User: The target is a DUF736 domain-containing protein from Hyphomonadaceae.

Target sequence: MANALGYVSETKTGFEGALAMMNLSAAIRIEKNADKAEEAQPDYRIFAGETATEIGGGWMRKAKSSGREYVSLTLADPQIGPRRIYANLAPVKGKKGRHVILWNPKD

Starting binder: SRREEFERAVREIARELGWSEATVRRMLTIGVAYMGGKGIRELRRLSDRELAEFARHLGVSERTIRRFHRALKRYLRRKMQ

Backbone model:
Amino acid sequence: MANALGYVSETKTGFEGALAMMNLSAAIRIEKNADKAEEAQPDYRIFAGETATEIGGGWMRKAKSSGREYVSLTLADPQIGPRRIYANLAPVKGKKGRHVILWNPKD
Amino acid sequence: SRREEFERAVREIARELGWSEATVRRMLTIGVAYMGGKGIRELRRLSDRELAEFARHLGVSERTIRRFHRALKRYLRRKMQ
């Protein structure tokens, strides 16, 4: 079973790239949430497609075992499906600044 | 335009492989993102190791990815001539 939902590259304000799922191929932007005022708000806002539809959020996390920071994503939009999709950004070995969007099948 | 060029590639590669345009569009979209978003010409440079990684990430066989890659390279050679 495939576990990559897409790829993104680091930008000055976050990440940008593409989602390529079975039913959805769209440009994606993961932007730092400069307007974050409360802890419950995400660290990143996620936009998809030509209309920049907000489809989810991202949170900076720290891996317990290594202490390394990573971005956790939650995708929650009717066009994606009835359930939330969880994913993590992971670096692509050998490609500086490139990250794969790895599906996290917690549910 | 760049969008017209992309869609032409989708149609011609799909015709060569006997795949749906939707499948080829997905492959080109995610491949371009894998290579950094600079366009389909960069896909020519995918190494055997990168193609294997790409196949694993997508959940398709290496044979399938290589058929796609060869069709892409043939398309690009035609446009360079």

All structures and binding outcomes here are predictions, with no measured affinity behind them.

The first variant combines M35E and G36Q in binder helix 2. How does it fare?

Advisor: M35 grazes target K95 and R98, and G36 grazes target S9 and R98. The variant is far inferior to the starting design by the score. It has no reliable placement on the target, so its contacts cannot be read, and neither substitution can be blamed alone.

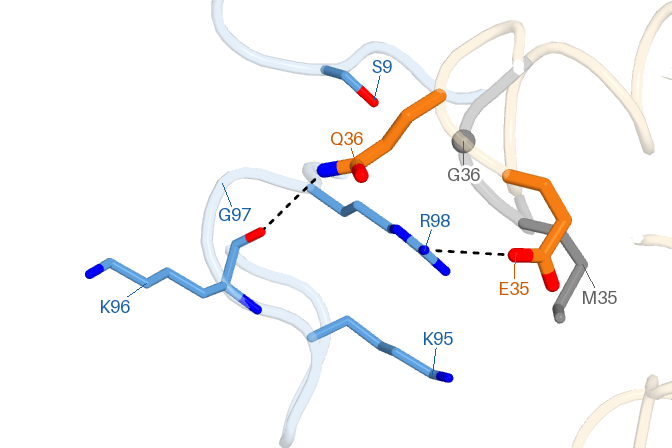
M35E and G36Q near target S9, K95 and R98, with old side chains gray, new ones orange and target residues blue. Only one of the repeated predictions is pictured each time, with dashes for its possible hydrogen bonds; the description keeps to bonds found in a majority of the models.

User: What if G36Q is paired with A33H?

Advisor: Binder A33 rests against target Y7 and A18, while G36 lies at the edge of the interface. The score again puts the variant far below the start, and the binding mode is uncertain. Both substitutions enlarge very small residues, so crowding is plausible.

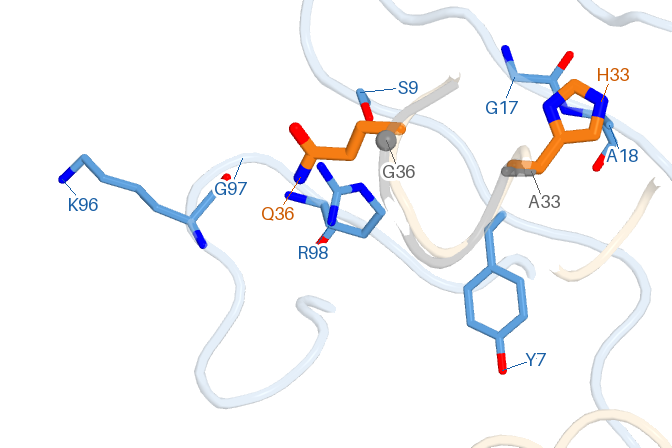
A33H and G36Q laid onto the earlier pose, near target Y7, S9, A18 and R98.

User: And E53F, in helix 3?

Advisor: E53 only brushes target V92. This variant is markedly inferior, with no dependable pose. An aromatic ring might seem a good partner for valine, and the glutamate's slight contact does not explain the result.

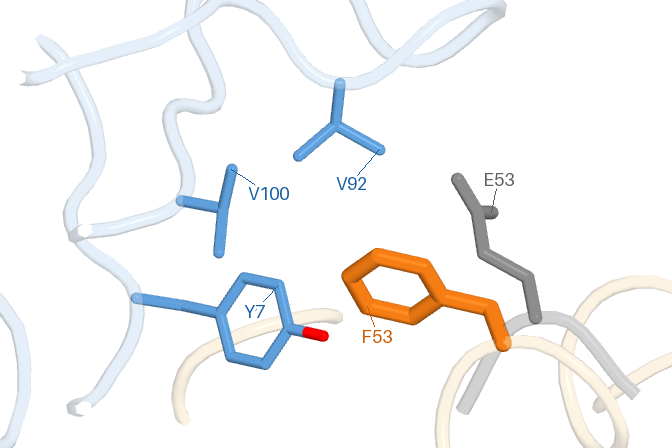
E53F laid onto the earlier pose, with target Y7, V92 and V100.

User: What does E50R do?

Advisor: Binder E50 forms a salt bridge with target K95. By the score, arginine is far inferior. No clear pose emerges, but a positive charge facing that lysine would probably replace attraction with repulsion.

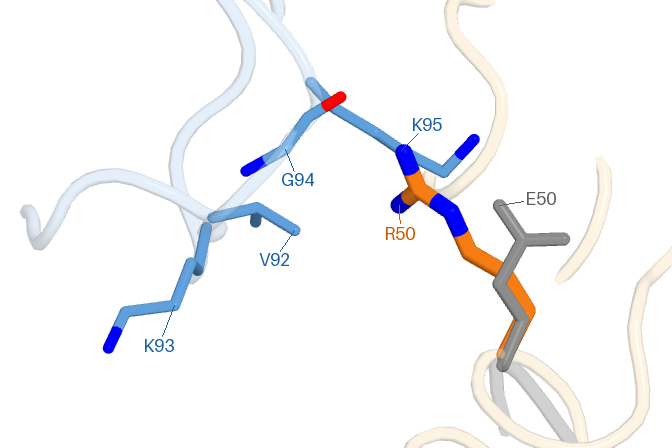
E50R laid onto the earlier pose, beside target V92 through K95.

User: How about E50Q together with I40V?

Advisor: E50 pairs with target K95, whereas I40, in a binder loop, has no persistent target contact. The variant is plainly inferior, and its placement is uncertain. Removing the negative charge may matter, though the loop substitution could also contribute.

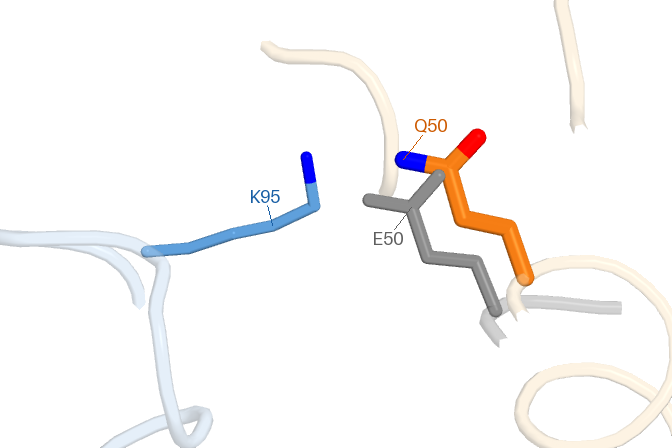
E50Q with target K95.

User: What happens with Y34D and G36D?

Advisor: Binder Y34 lies against target Y7 and K95 and makes a backbone hydrogen bond to R98, which G36 just reaches. The score is far inferior, and no pose can be trusted. Although the target is basic here, aspartate offers little of the ring's packing surface and is also poor at supporting a helix.

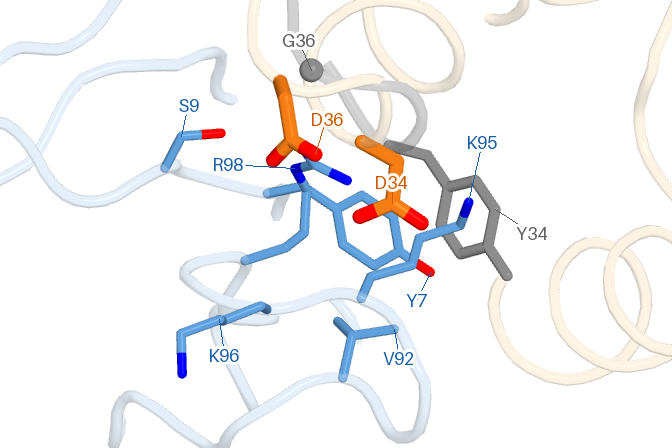
Y34D and G36D laid onto the earlier pose, near target Y7, K95 and R98.

User: What about I30L with G37V?

Advisor: In helix 2, I30 sits against target G6, Y7 and A20, while G37 makes no lasting contact. This variant is superior by the score and becomes the incumbent, carrying both substitutions forward.

L30 keeps the same three partners, and V37 still has no regular one. Binder R26 gains a hydrogen bond to the target A4 backbone and contact with M22, and binder T29 meets target A20. Meanwhile, A33 loses target A18 and H57 stops packing against target A4. The helix may seat differently, but the credit cannot be divided between the substitutions.

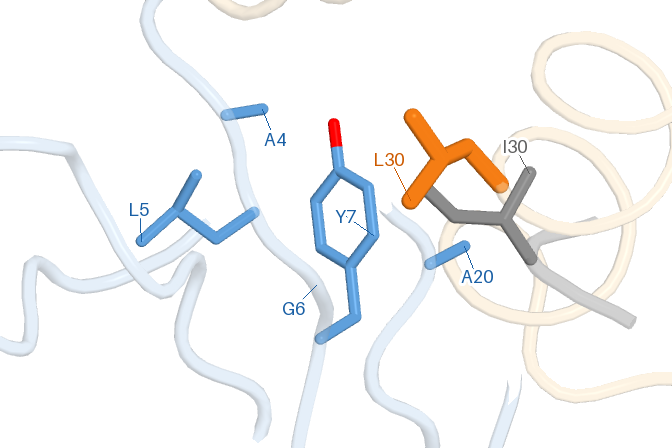
I30L among target A4, L5, G6, Y7 and A20.

User: What does G31L do to that incumbent?

Advisor: G31, also in helix 2, has no consistent contact with the target. The score rates the variant superior, making it the new incumbent. L31 does not engage the target either, so contacts offer no explanation. Leucine favors helices much more than glycine does and may steady the binder itself.

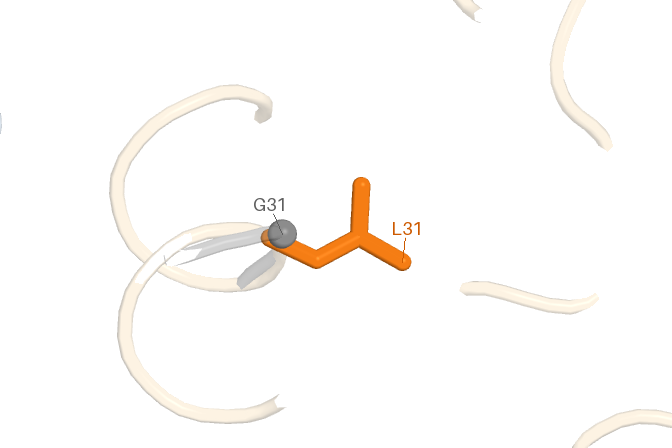
G31L, with no target residue close enough to be drawn.

User: And L58F?

Advisor: L58, in helix 3, lightly touches target A2, N3, A4 and Y7. Phenylalanine proves far inferior to the incumbent. It makes fuller contact with target A4 and Y7, but binder R26 loses target M22. The ring may disturb the neighboring fit, so added contact need not mean improvement.

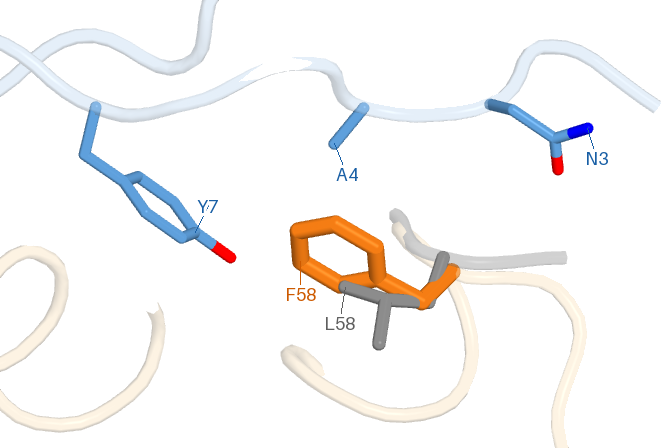
L58F beside target N3, A4 and Y7.

User: How does A33V compare?

Advisor: In the incumbent, A33 nestles against target Y7. The substitution leaves the design much inferior by the score. V33 still touches Y7, so no lost partner accounts for this. Its branched side chain may be too wide or suit the helix poorly, consistent with a preference for alanine.

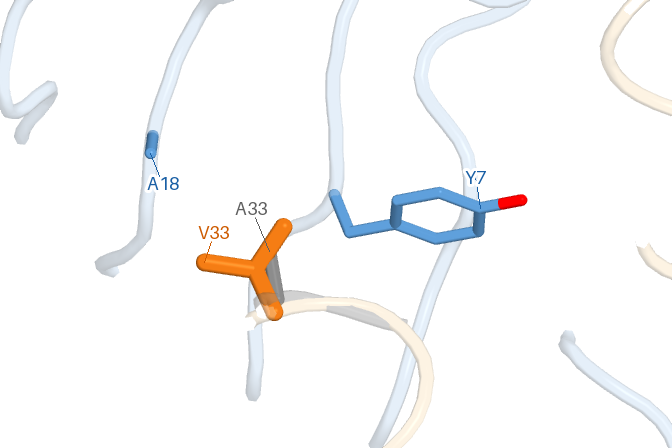
A33V with target Y7 and A18.

User: What comes of R26L plus Y34N?

Advisor: R26 now hydrogen-bonds to the backbone of target A4 and A20 and lies along A20, M21 and M22. Y34 contacts target Y7, V92 and K95, keeping its backbone bond to R98. The pair is far inferior, with no convincing placement. Leucine cannot make side-chain hydrogen bonds and asparagine lacks the ring, so either could be responsible.

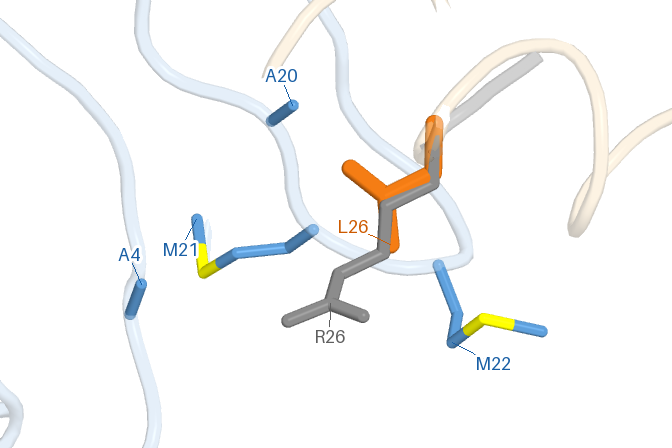
R26L laid onto the earlier pose, near target A4, A20, M21 and M22.

User: And R26P with A33Y?

Advisor: R26 spans target A4 and A20 through M22, and A33 abuts target Y7. Here too the score falls far below the incumbent's, and the pose is unresolved. Proline could disrupt helix 2, while tyrosine probably needs more room than position 33 offers.

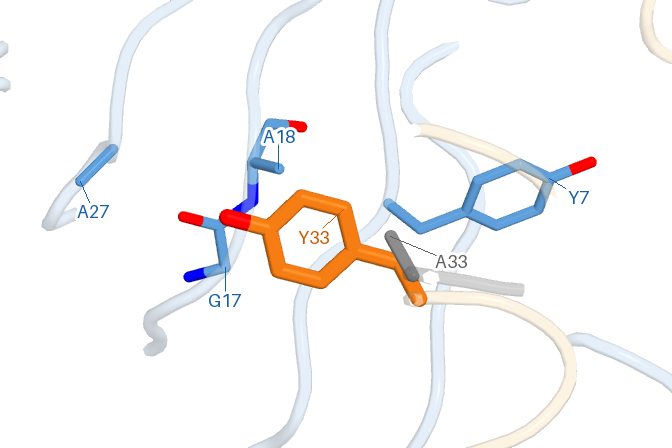
A33Y laid onto the earlier pose, near target Y7, G17, A18 and A27.

User: What about H57N and L58M?

Advisor: Binder H57 shares a backbone-to-backbone hydrogen bond with target A4, hydrogen-bonds to Y7, and presses against Y7 and V100. L58 skims the target's N-terminal residues and Y7. The variant is inferior by a wide margin.

N57 keeps both hydrogen bonds but loses the packing, M58 only grazes target N3, and binder R26 loses target M22. Histidine's ring may matter beyond its hydrogen bonding, though the methionine could share the blame.

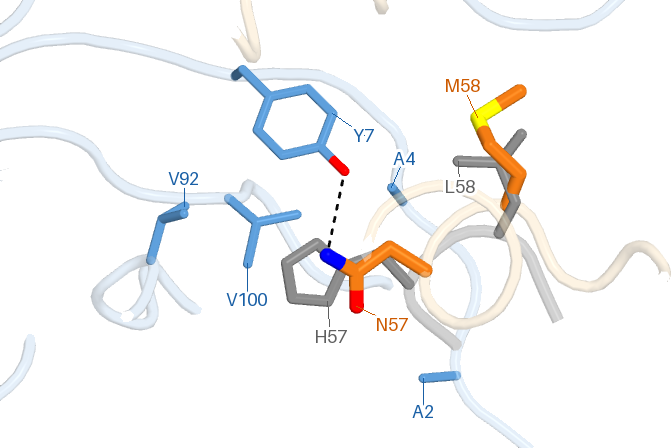
H57N and L58M near target A2, A4, Y7, V92 and V100.

User: How do R26K and Y34F fare together?

Advisor: R26 supplies hydrogen bonds and contact with target A20 through M22, while Y34 meets target Y7, V92, K95 and R98. The score is essentially unchanged, and the incumbent stays.

K26 loses the hydrogen bonds but retains the packing, F34 preserves all of tyrosine's contacts, and binder H57 gains target V92. This suggests that a long basic side chain and an aromatic ring suffice, with the tyrosine hydroxyl dispensable.

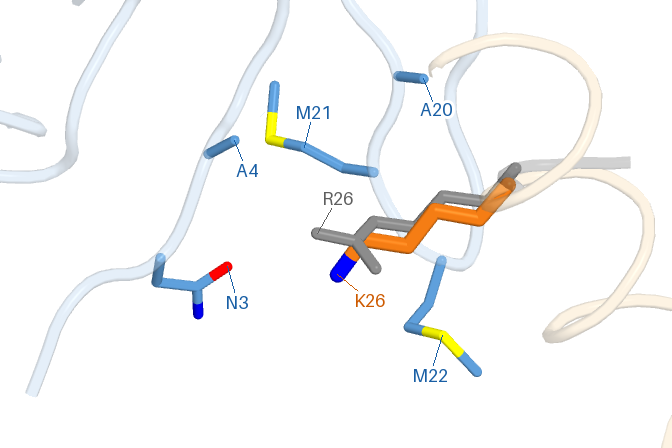
R26K with target N3, A4, A20, M21 and M22.

User: What about L30V with L58V?

Advisor: L30 covers target G6, Y7 and A20, and L58 is marginally in touch near the target's N terminus. This variant ranks far inferior and lacks a credible pose. Both side chains become shorter and less helix-friendly, and this pair cannot show which matters.

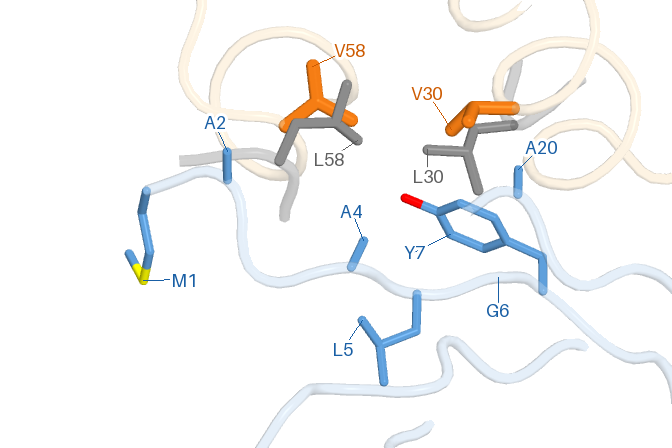
L30V and L58V near target A2, A4, G6, Y7 and A20.

User: And G36A with E50D?

Advisor: G36 brushes target R98, and binder E50 both lies against target K95 and forms the salt bridge with it. By the score, the variant is superior, so both substitutions enter the incumbent.

A36 still only brushes R98, and D50 has no stable target contact. Binder V37 now meets target Y7 and makes a backbone hydrogen bond to R98. R26 gains a hydrogen bond to target N3 but lets go of A20, and L30 loses target G6. Alanine may firm up helix 2, though its effect is not isolated. The salt bridge appears dispensable here, but keeping a negative charge may still help.

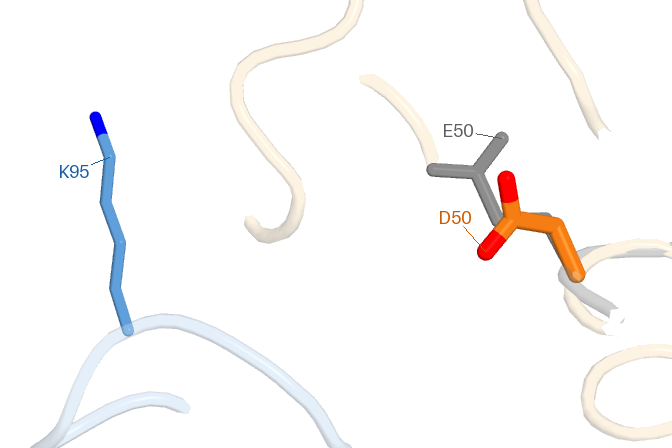
E50D with target K95.

User: What does L30V do on its own?

Advisor: L30 now contacts target Y7 and A20. Valine is far inferior by the score, with no well-defined pose. Since isoleucine and leucine both reach these residues, valine is probably too short to fill the space.

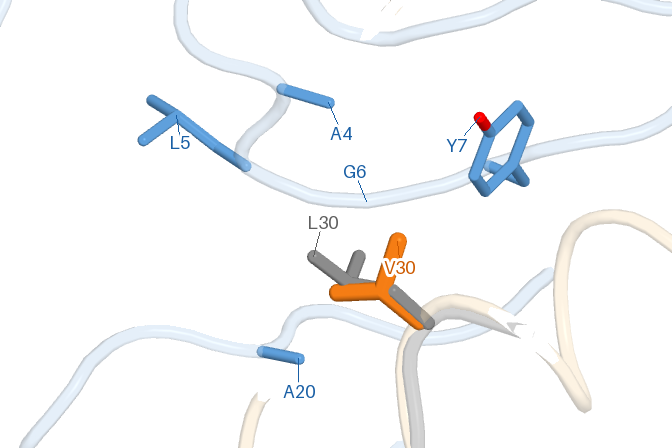
L30V laid onto the earlier pose, among target A4, L5, G6, Y7 and A20.

User: Which design is best overall, and what does this target want?

Advisor: The best carries I30L, G31L, G36A, G37V and E50D. It is far superior to the start by the score, and its interface is predicted with confidence.

Final binder: SRREEFERAVREIARELGWSEATVRRMLTLLVAYMAVKGIRELRRLSDRDLAEFARHLGVSERTIRRFHRALKRYLRRKMQ

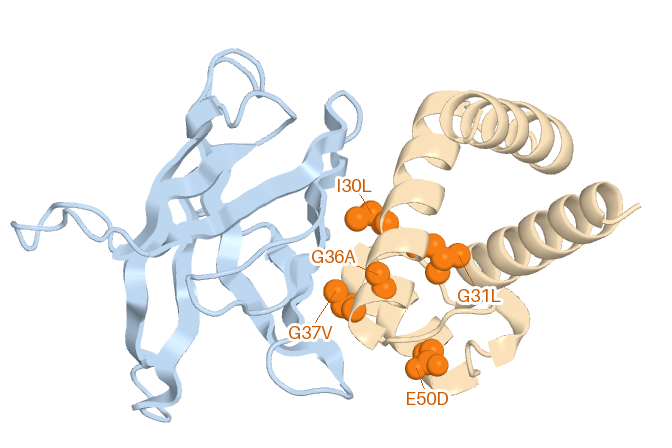
The whole final complex, with the target pale blue, the binder pale orange and side chains that differ from the start as orange spheres.

The predictions favor surrounding target Y7, on a strand, with binder L30, A33, Y34 and V37 from helix 2 and F54 and H57 from helix 3. They favor a leucine-sized hydrophobe at 30, alanine at 33 and an aromatic ring at 34. V37 also reaches target V8 and R98. Histidine at 57 combines hydrogen bonds to target A4 and Y7 with packing against Y7 and V100.

Around this center, position 26 seems to suit a long basic side chain, with arginine reaching target N3, A4 and M22. Binder T29 meets target A20, K38 contacts target V92, and K38 and E53 both hydrogen-bond to the target K93 backbone. The predictions also favor acidic residues at 50 and 53, leucine at 31 and 58, and a small residue at 36, although some of these preferences rest on paired substitutions.

They argue against valine at 30, enlarging 33, arginine at 50, and phenylalanine at 53 or 58. Less certainly, they disfavor glutamine or aspartate at 36, leucine or proline at 26, and losing the rings at 34 and 57.